The target is a VOC domain-containing protein from Bacteroidales.

Target sequence: MKKFIAFFEIPTVDFHRAVDFYETVFGVQLPVFECEEEKMACFTEEGETVGAIFHAPDYLPSEKGVIISFNCEDIDQTLEKVLRKGGKIMMPKTKIEVEGRGWFALFADSEGNRVGLYADK

Starting minibinder sequence: PTFQDLRNIADDIARLIKQYQGNLDALRELRRQIFITMHETYMLDQASDAPDDKRQAAEIMANLKALHAEAYKYSQELKAQ

Modelled complex:
């Protein structure tokens, strides 16, 4: 009943750029909240917050941090949006050669975080 | 959550900020909870056009911003030590 992952956070350097990136790439709306030098925009799933992109001056993105993998409907279409919004493809759409598994990709977001994509087809 | 739930959460956060004002990690967690509560307040506001609901959301939002500022100030003071 209770989800195992309570909340994830993705750090940013340019918060506005990151919000635009994720809204465009995943087709979602991310309401923004800013207090002092900190900023946050939450992802929701079934009416509950599951994670956020955020900005804090002393918390910088990393290419070798934790990798969050998102589900998507079409990896190639998603990666096209990644490129359009200043991200980079690290691993293109790749079939998982195990029965019952789908497809995977890796990209760098606009901030330099490494992010995964998963799709059934 | 209801608006009363969100006010109760804000009251708890206010108390915890005082209790943990010497702990950077706790203050950071409290600031995260403030942002999550702001998002929840926003969602209730978006679900209603009633003037009283708009008023309650604005009041809660203003309180949460003040709590963030207090927690942030304590964190900056600790970092300066």
């Amino acid at each position: 009943m209770k989800k195992f992952i309570a909340f994830f956070e993705i750090p940013t350097v340019d918060f506005h750029r990151a919000v635009d990136f994720y809204e465009t790439v995943f087709g979602v709306q991310l309401p923004v909240f800013e207090c002092e030098e900190e900023k946050m925009a939450c992802f929701t799933e079934e009416g509950e917050t599951v994670g956020a992109i955020f900005h804090a001056p002393d918390y910088l993105p990393s290419e070798k941090g934790v990798i969050i993998s998102f589900n998507c409907e079409d990896i190639d279409q998603t990666l096209e949006k990644v490129l359009r919004k200043g991200g980079k493809i690290m691993m293109p759409k790749t079939k998982i050669e195990v029965e019952g598994r789908g497809w995977f990709a890796l990209f760098a977001d606009s901030e330099g975080n490494r992010v995964g994509l998963y799709a059934d087809k | 959550p209801t608006f009363q739930d969100l006010r109760n959460i804000a009251d708890d956060i206010a108390r915890l900020i005082k209790q943990y004002q010497g702990n950077l990690d706790a203050l950071r967690e409290l600031r995260r909870q403030i942002f999550i509560t702001m998002h929840e307040t926003y969602m209730l506001d978006q679900a209603s056009d009633a003037p009283d609901d708009k008023r309650q959301a604005a009041e809660i939002m203003a309180n949460l911003k003040a709590l963030h500022a207090e927690a942030y100030k304590y964190s900056q003071e600790l970092k300066a030590q």

All structures and effects described here are model predictions, and none has been tested by experiment.

The first mutant carries the binder replacements H39W and K79Y. In the starting design, our initial reference, H39 on helix 2 lies against target P31, F33, C42, T44 and T49, while K79 on helix 3 forms a salt bridge with target D58. From what the model says, the pair likely diminishes binding. The tryptophan hydrogen-bonds to target T44 and reaches E48 but leaves P31, and the tyrosine only grazes D58. The lost charge pair or the bulkier ring could be responsible. The reference stays.

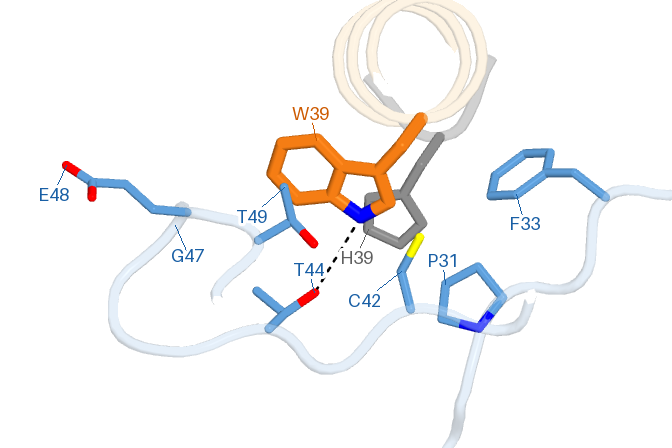
H39W beside target P31, F33, C42, T44 and T49, with the old side chain gray, the new one orange and target residues blue. In every panel, a dashed line is a polar contact in that particular model; the text goes by what most predictions agree on, which may be fewer bonds.

F35Q and M38R alter the middle of helix 2, where F35 touches target F33, E34, C35, E38, K39 and M40, and M38 touches target F33 and C35. Together they make predicted binding much weaker. The model cannot place this mutant reliably, so its contacts are unknown. Polar side chains probably make poor partners for this largely nonpolar patch.

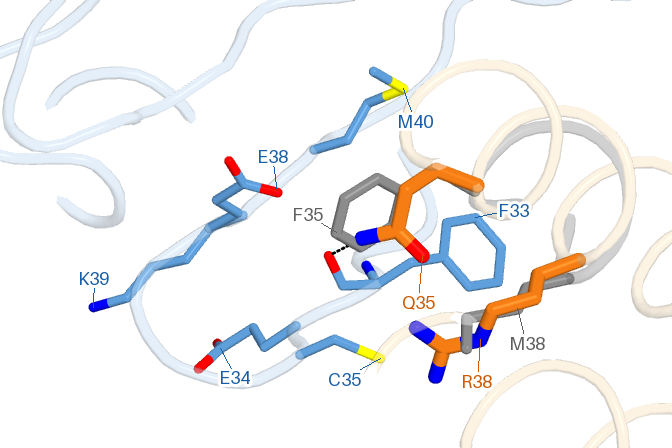
F35Q and M38R with target F33, C35, E38 and M40.

R32M and H39N also sit on helix 2. R32 rests on target F7 and forms a salt bridge with E9, and H39 covers the patch around target F33 and T44. The predicted effect on binding is positive, and this mutant becomes the reference. Methionine gives up the salt bridge but stays against target F7 and E9 and adds M40. Asparagine hydrogen-bonds to target T44 and T49, and binder M43 now meets target G47. A flexible nonpolar chain plausibly suits the first site and a small amide the threonines, though their contributions cannot be separated.

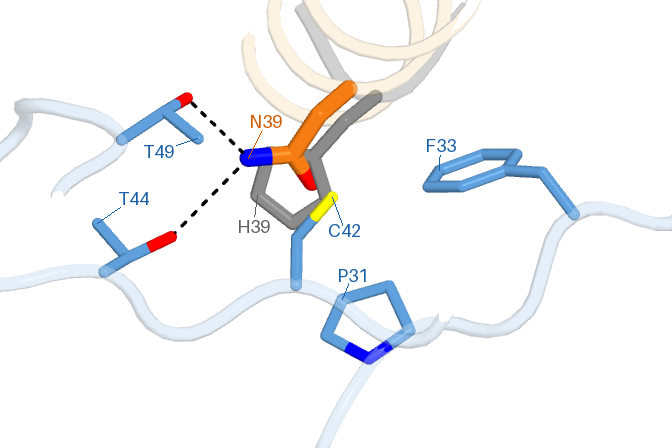
H39N among target P31, F33, C42, T44 and T49.

Next, M32K is combined with H68N and A69N on helix 3. M32 contacts target F7, E9 and M40; H68 lies against target C35, E36 and E38, hydrogen-bonding to E38; A69 just brushes target E36. The replacements are predicted to render the binder much less potent at binding. Lysine pairs with target E9 but leaves M40, N68 keeps only target C35, and N69 makes little contact. Binder F35 and Y72 also lose target E38, and M38 loses target C35, suggesting a wider loosening that a salt bridge cannot offset.

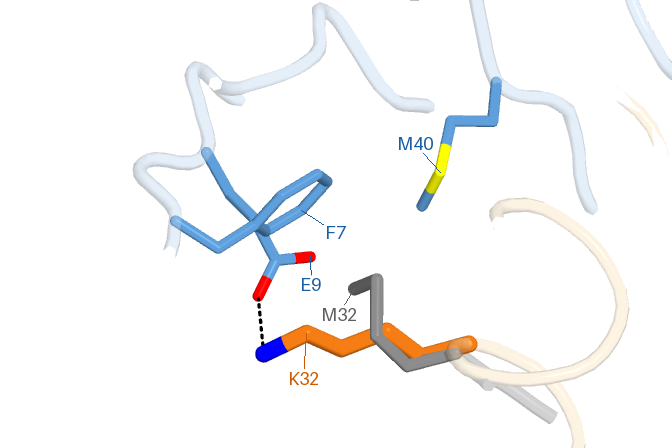
M32K near target F7, E9 and M40.

Q21P changes a binder loop residue with no lasting target contact, while Y72R replaces a helix 3 tyrosine that rests on target E36 and E38 and hydrogen-bonds to E37. There is reason to expect that the pair makes binding weaker. Arginine forms a salt bridge with target E37 but leaves E38, and binder H68 loses target E36. Ring packing may matter more here than opposite charge, although proline could also strain the loop.

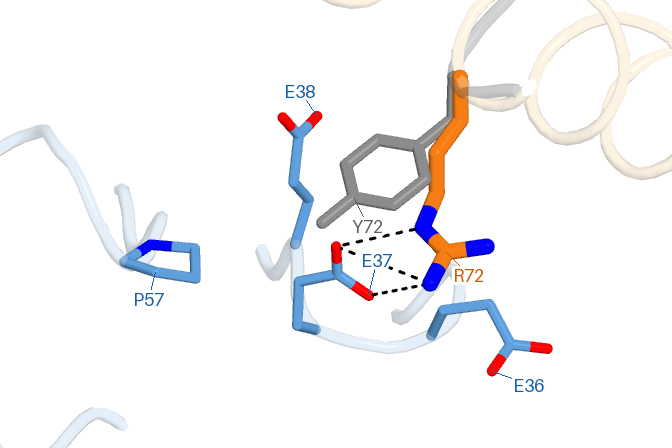
Y72R beside target E36, E37 and E38.

In the mutant M43V, M61Y and A69I, the old M43 on helix 2 contacts target T44 and G47, while M61 and A69 on helix 3 merely skim target F33 and E36, respectively. Its computed affinity is much lower than the reference's. Valine hardly reaches the methionine's partners, tyrosine adds no real packing, and isoleucine has no stable contact. Binder H68 and Y72 both lose their packing against target E36. Valine and isoleucine branch close to the backbone, which may sit poorly in these helices.

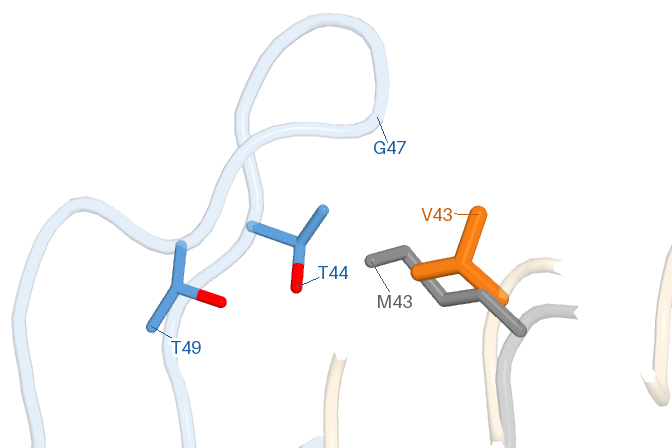
M43V with target T44, G47 and T49.

L16D on helix 1 comes with K65R and S75A on helix 3. Neither L16 nor S75 touches the target consistently, and K65 only grazes target C35. The model indicates that this set likely enhances binding greatly, and it becomes the reference, retaining R32M and H39N. Arginine hydrogen-bonds to the backbone of target E34, and binder M32 and F35 both gain target F54. The long side chain, rich in hydrogen-bond donors, may anchor helix 3 to the target strand. It cannot take sole credit, however: D16 and A75 still lack target contacts, but could act through the binder's fold.

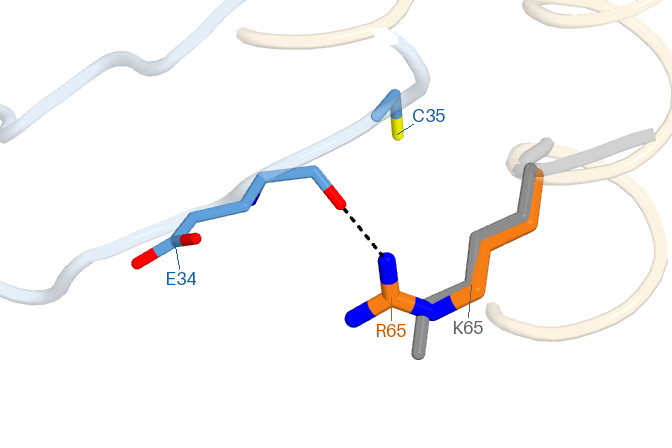
K65R next to target E34 and C35.

R31L and F35L put leucines on helix 2. R31 forms a salt bridge with target E38, and F35 now contacts target F33, C35, E38, M40 and F54. The pair makes modelled binding much weaker, and no dependable bound arrangement emerges. Leucine cannot supply a charge or the broad face of an aromatic ring, so being nonpolar is probably not enough at one or both sites.

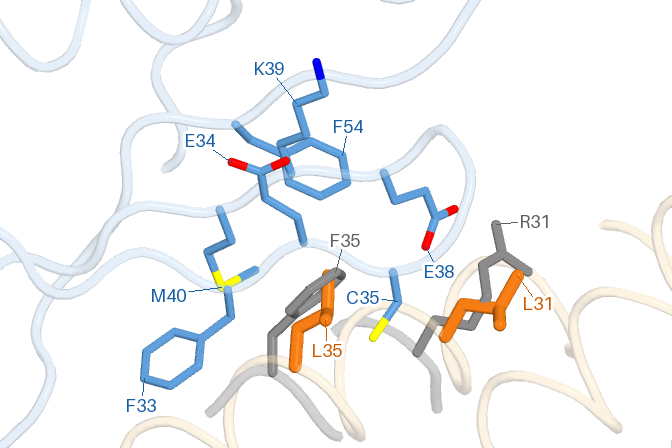
F35L and R31L with target F33, C35, E38, M40 and F54.

Earlier on the same helix, R28M and M32V replace an arginine paired with target E9 and a methionine touching target F7, E9, M40 and F54. The computed effect on binding is negative. M28 finds target F54 but has no salt bridge, and valine retains only target F7 and F54. The new packing apparently does not repay the loss of charge and reach.

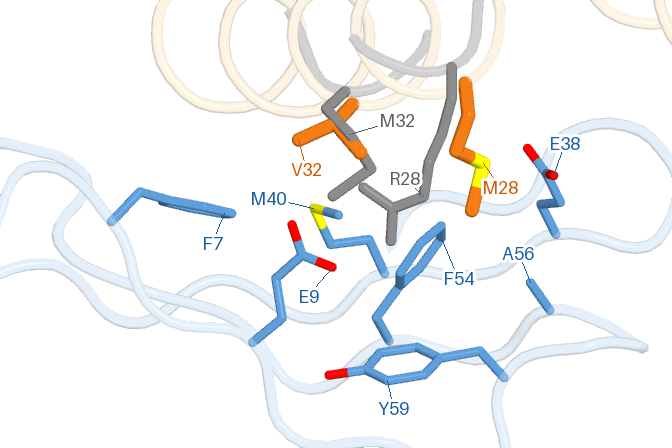
M32V and R28M around target F7, E9, M40 and F54.

R31Y, N39H and R65E change the salt bridge partner of target E38, the amide bonded to target T44 and T49, and the donor to the backbone of target E34. In the model, they render the binder far less potent at binding. Tyrosine touches E38 without a charge pair, histidine still bonds to the threonines, and glutamate loses the backbone bond. Binder R28 switches from target E9 to D58, and M32 and F35 lose target F54. Making the binder more negative opposite a run of glutamates is a plausible cause.

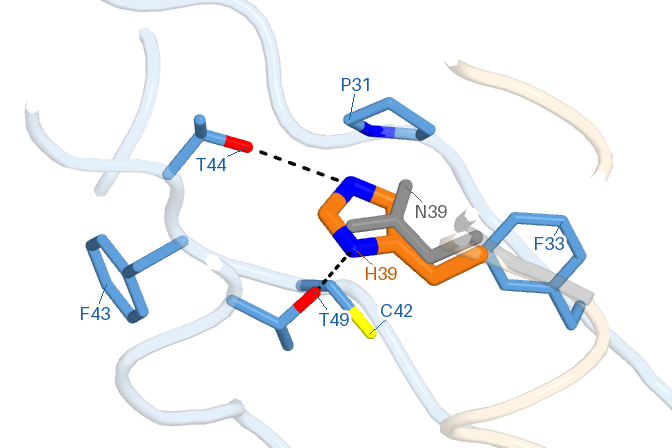
N39H among target P31, F33, C42, T44 and T49.

M38S, Y42K and Y72H span helices 2 and 3. M38 lies on target F33 and C35, Y42 on target P31 and F33, and Y72 along target E36 to E38. We can expect this combination to make binding much weaker. The model settles on no trustworthy complex, so contacts cannot explain the result. One possibility is that serine and lysine leave target F33 without adequate nonpolar cover.

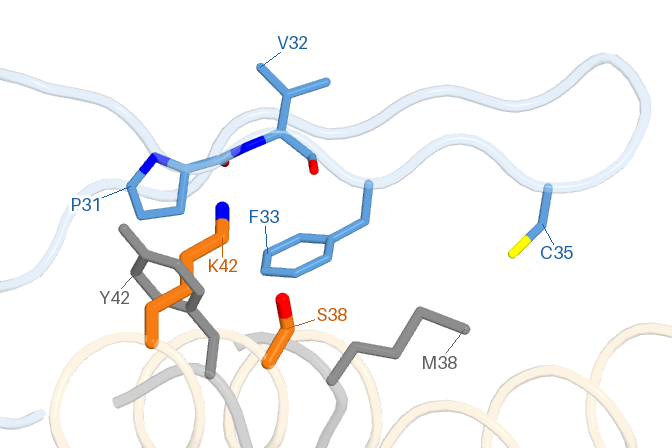
Y42K and M38S laid onto the reference's pose, with target P31, V32, F33 and C35.

M32K appears again, now with N39Q. The methionine sits against target F7, E9, M40 and F54, and the asparagine bonds to target T44 and T49. Predicted affinity is lower than for the reference. Lysine keeps only target F7, while glutamine touches target F33, C42 and T49 without hydrogen bonds. Binder I36 and M43 lose target T49 and G47, respectively. Glutamine's extra methylene may misplace the amide, and lysine seems a poor substitute for nonpolar packing.

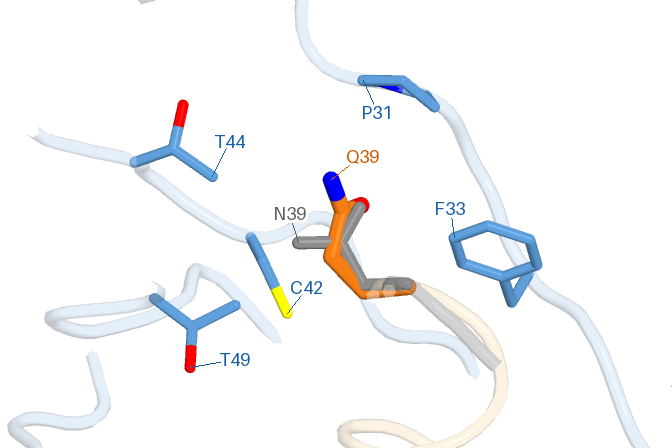
N39Q near target F33, C42, T44 and T49.

M38I and H68S replace residues that share target C35, with M38 also touching target F33 and H68 engaging target E36 and E38. According to the model, they likely diminish binding greatly. Isoleucine holds only F33 and serine only C35, and binder N39 loses its bond to target T44. Serine is probably too short to span the histidine's site, as asparagine seems to be, though the branched isoleucine may share the blame.

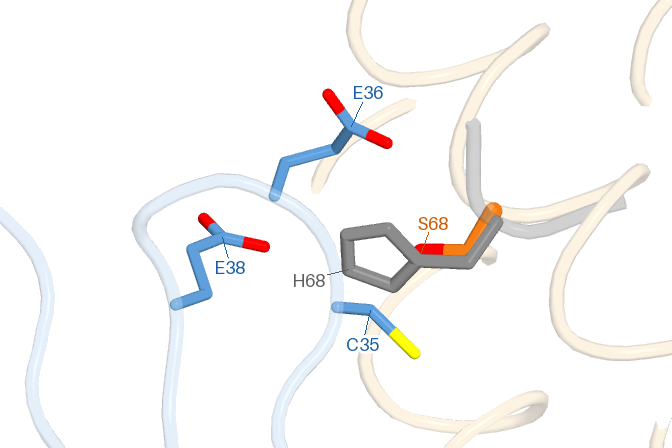
H68S beside target C35, E36 and E38.

Q4K, E29D and A69K place a replacement on each helix. Q4 and E29 have no persistent target contact, and A69 brushes target E36. They leave predicted binding about the same, and the reference is kept. K69 now rests against target E36, without a salt bridge, while the other replacements remain out of contact. An added contact at the rim need not bring any benefit.

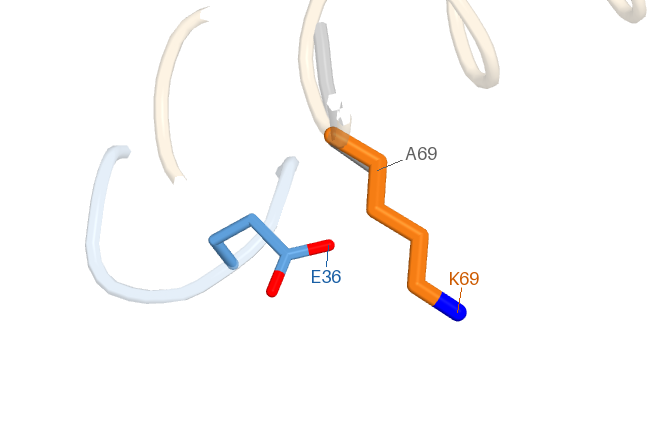
A69K next to target E36.

Y42V and R65E replace the ring lying on target P31 and F33 and the arginine bonded to the backbone of target E34. Their expected effect on binding is strongly negative. Valine keeps F33 but misses P31, and glutamate loses the backbone bond, although binder M61 gains target F33. Reduced cover of the proline and an acid facing an acidic stretch could both contribute.

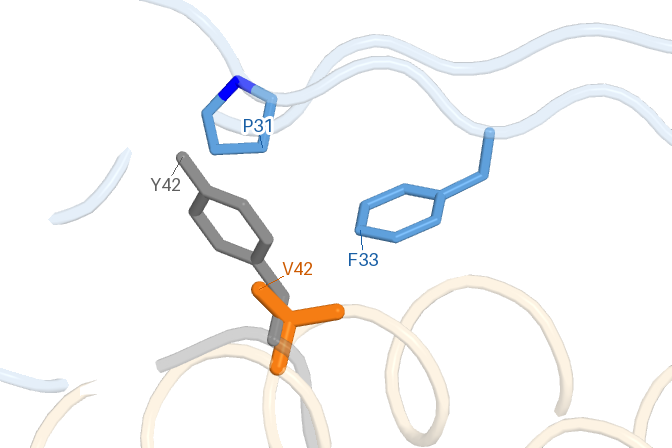
Y42V with target P31 and F33.

Y42I and Y72V exchange tyrosines for branched aliphatic residues. Y42 covers target P31 and F33, while Y72 lies on target E36 and E38 and bonds to E37. The pair is computed to render the binder much less potent at binding. Isoleucine retains only F33 and valine only E36, with binder M61 again picking up target F33. The smaller side chains probably lack the necessary reach, and valine has no hydroxyl to offer E37.

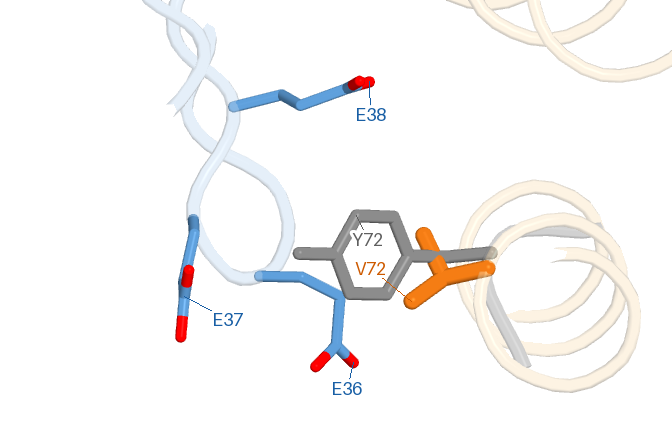
Y72V beside target E36, E37 and E38.

M32R and N39H restore starting residues, removing the methionine against target F7, E9, M40 and F54 and the asparagine bonded to target T44 and T49. There is reason to expect weaker binding from this reversal. Arginine touches only target F7, without recovering its salt bridge, and histidine regains target P31 but makes no hydrogen bonds. Binder I36 and M43 also lose contacts. This suggests that the methionine and asparagine pair still fits better in the newer background.

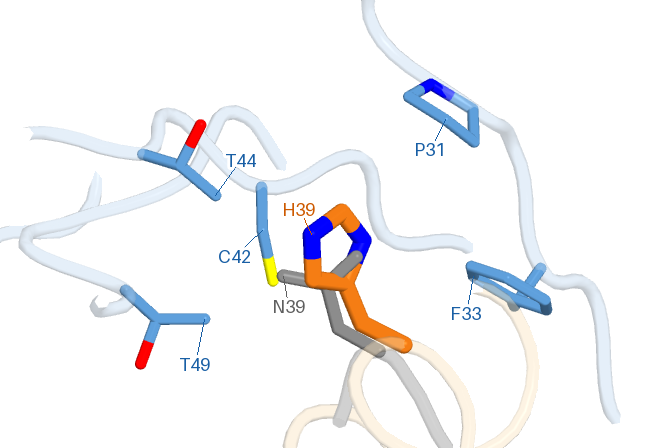
N39H with target P31, F33, C42, T44 and T49.

R31E and Y42D introduce acids where R31 pairs with target E38 and Y42 covers target P31 and F33. Modelled affinity is far lower than the reference's. Binder E31 now sits near the like charge of target E38, aspartate misses target P31, and binder M32 and F35 lose target F54. Repulsion and lost nonpolar packing probably act together.

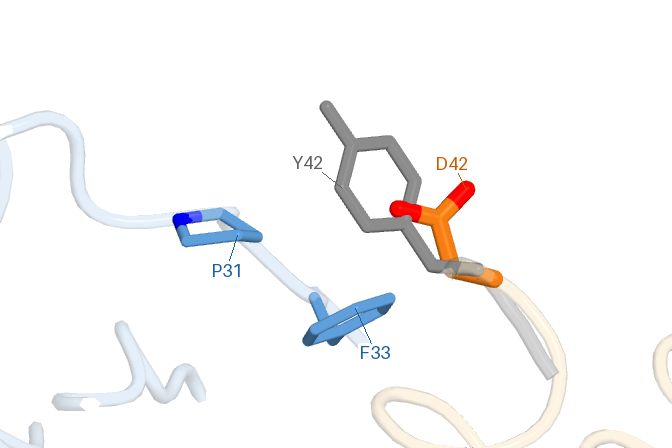
Y42D near target P31 and F33.

R31Q, Y42F and Y72R alter the salt bridge to target E38, the ring over target P31 and F33, and the tyrosine along target E36 to E38. Going by the model, they likely diminish binding greatly. Glutamine hydrogen-bonds to E38, phenylalanine preserves the ring contacts, and arginine pairs with E37 but leaves E38. Binder R28 loses its bridge to target E9, and M32 loses target M40 and F54. The contacts point more toward positions 31 and 72 than 42, though no replacement is isolated.

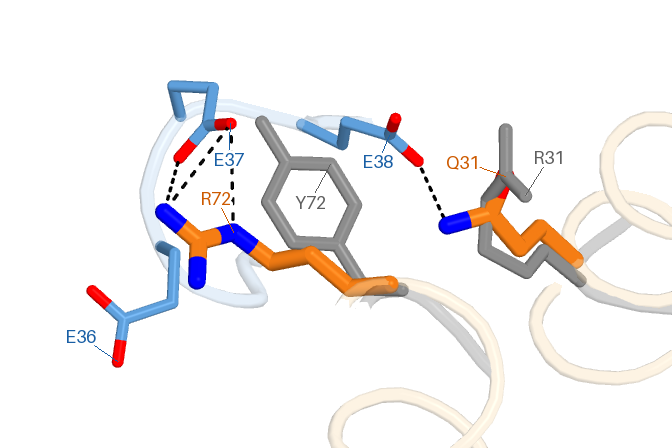
Y72R and R31Q with target E36, E37 and E38.

The best design overall carries L16D, R32M, H39N, K65R and S75A. It is predicted to bind far better than the starting design, with a confidently modelled interface.

Final sequence: PTFQDLRNIADDIARDIKQYQGNLDALRELRMQIFITMNETYMLDQASDAPDDKRQAAEIMANLRALHAEAYKYAQELKAQ

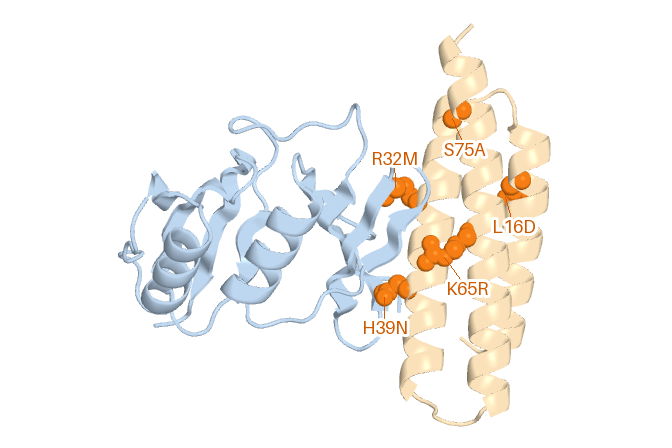
The whole final complex, with the target pale blue, the binder pale orange and side chains that differ from the start as orange spheres.

The predictions favor a binder whose helix 2 presents a nonpolar center: an aromatic F35 against target F33, C35, M40 and F54, an unbranched M38 beside it, and a ring at 42 covering target P31 and F33. They also favor a long, uncharged M32 near target F7 and M40, together with a compact N39 bonding to target T44 and T49. Binder I36 and M43 extend this packing.

Around that center, the favored design answers target E9, E38 and D58 with the positive charges of R28, R31 and K79. Helix 3 follows the target's acidic stretch, with R65 bonding to the backbone of target E34, and the polar rings of H68 and Y72 packing and hydrogen-bonding along target E36 to E38. Because replacements come in groups, each single-position preference is an inference. Taken together, the predictions argue against acids at binder positions 31 and 65, smaller or branched substitutes for the interface rings and methionines, and trading close packing at 32 or 72 for a positive charge simply because a target glutamate lies nearby.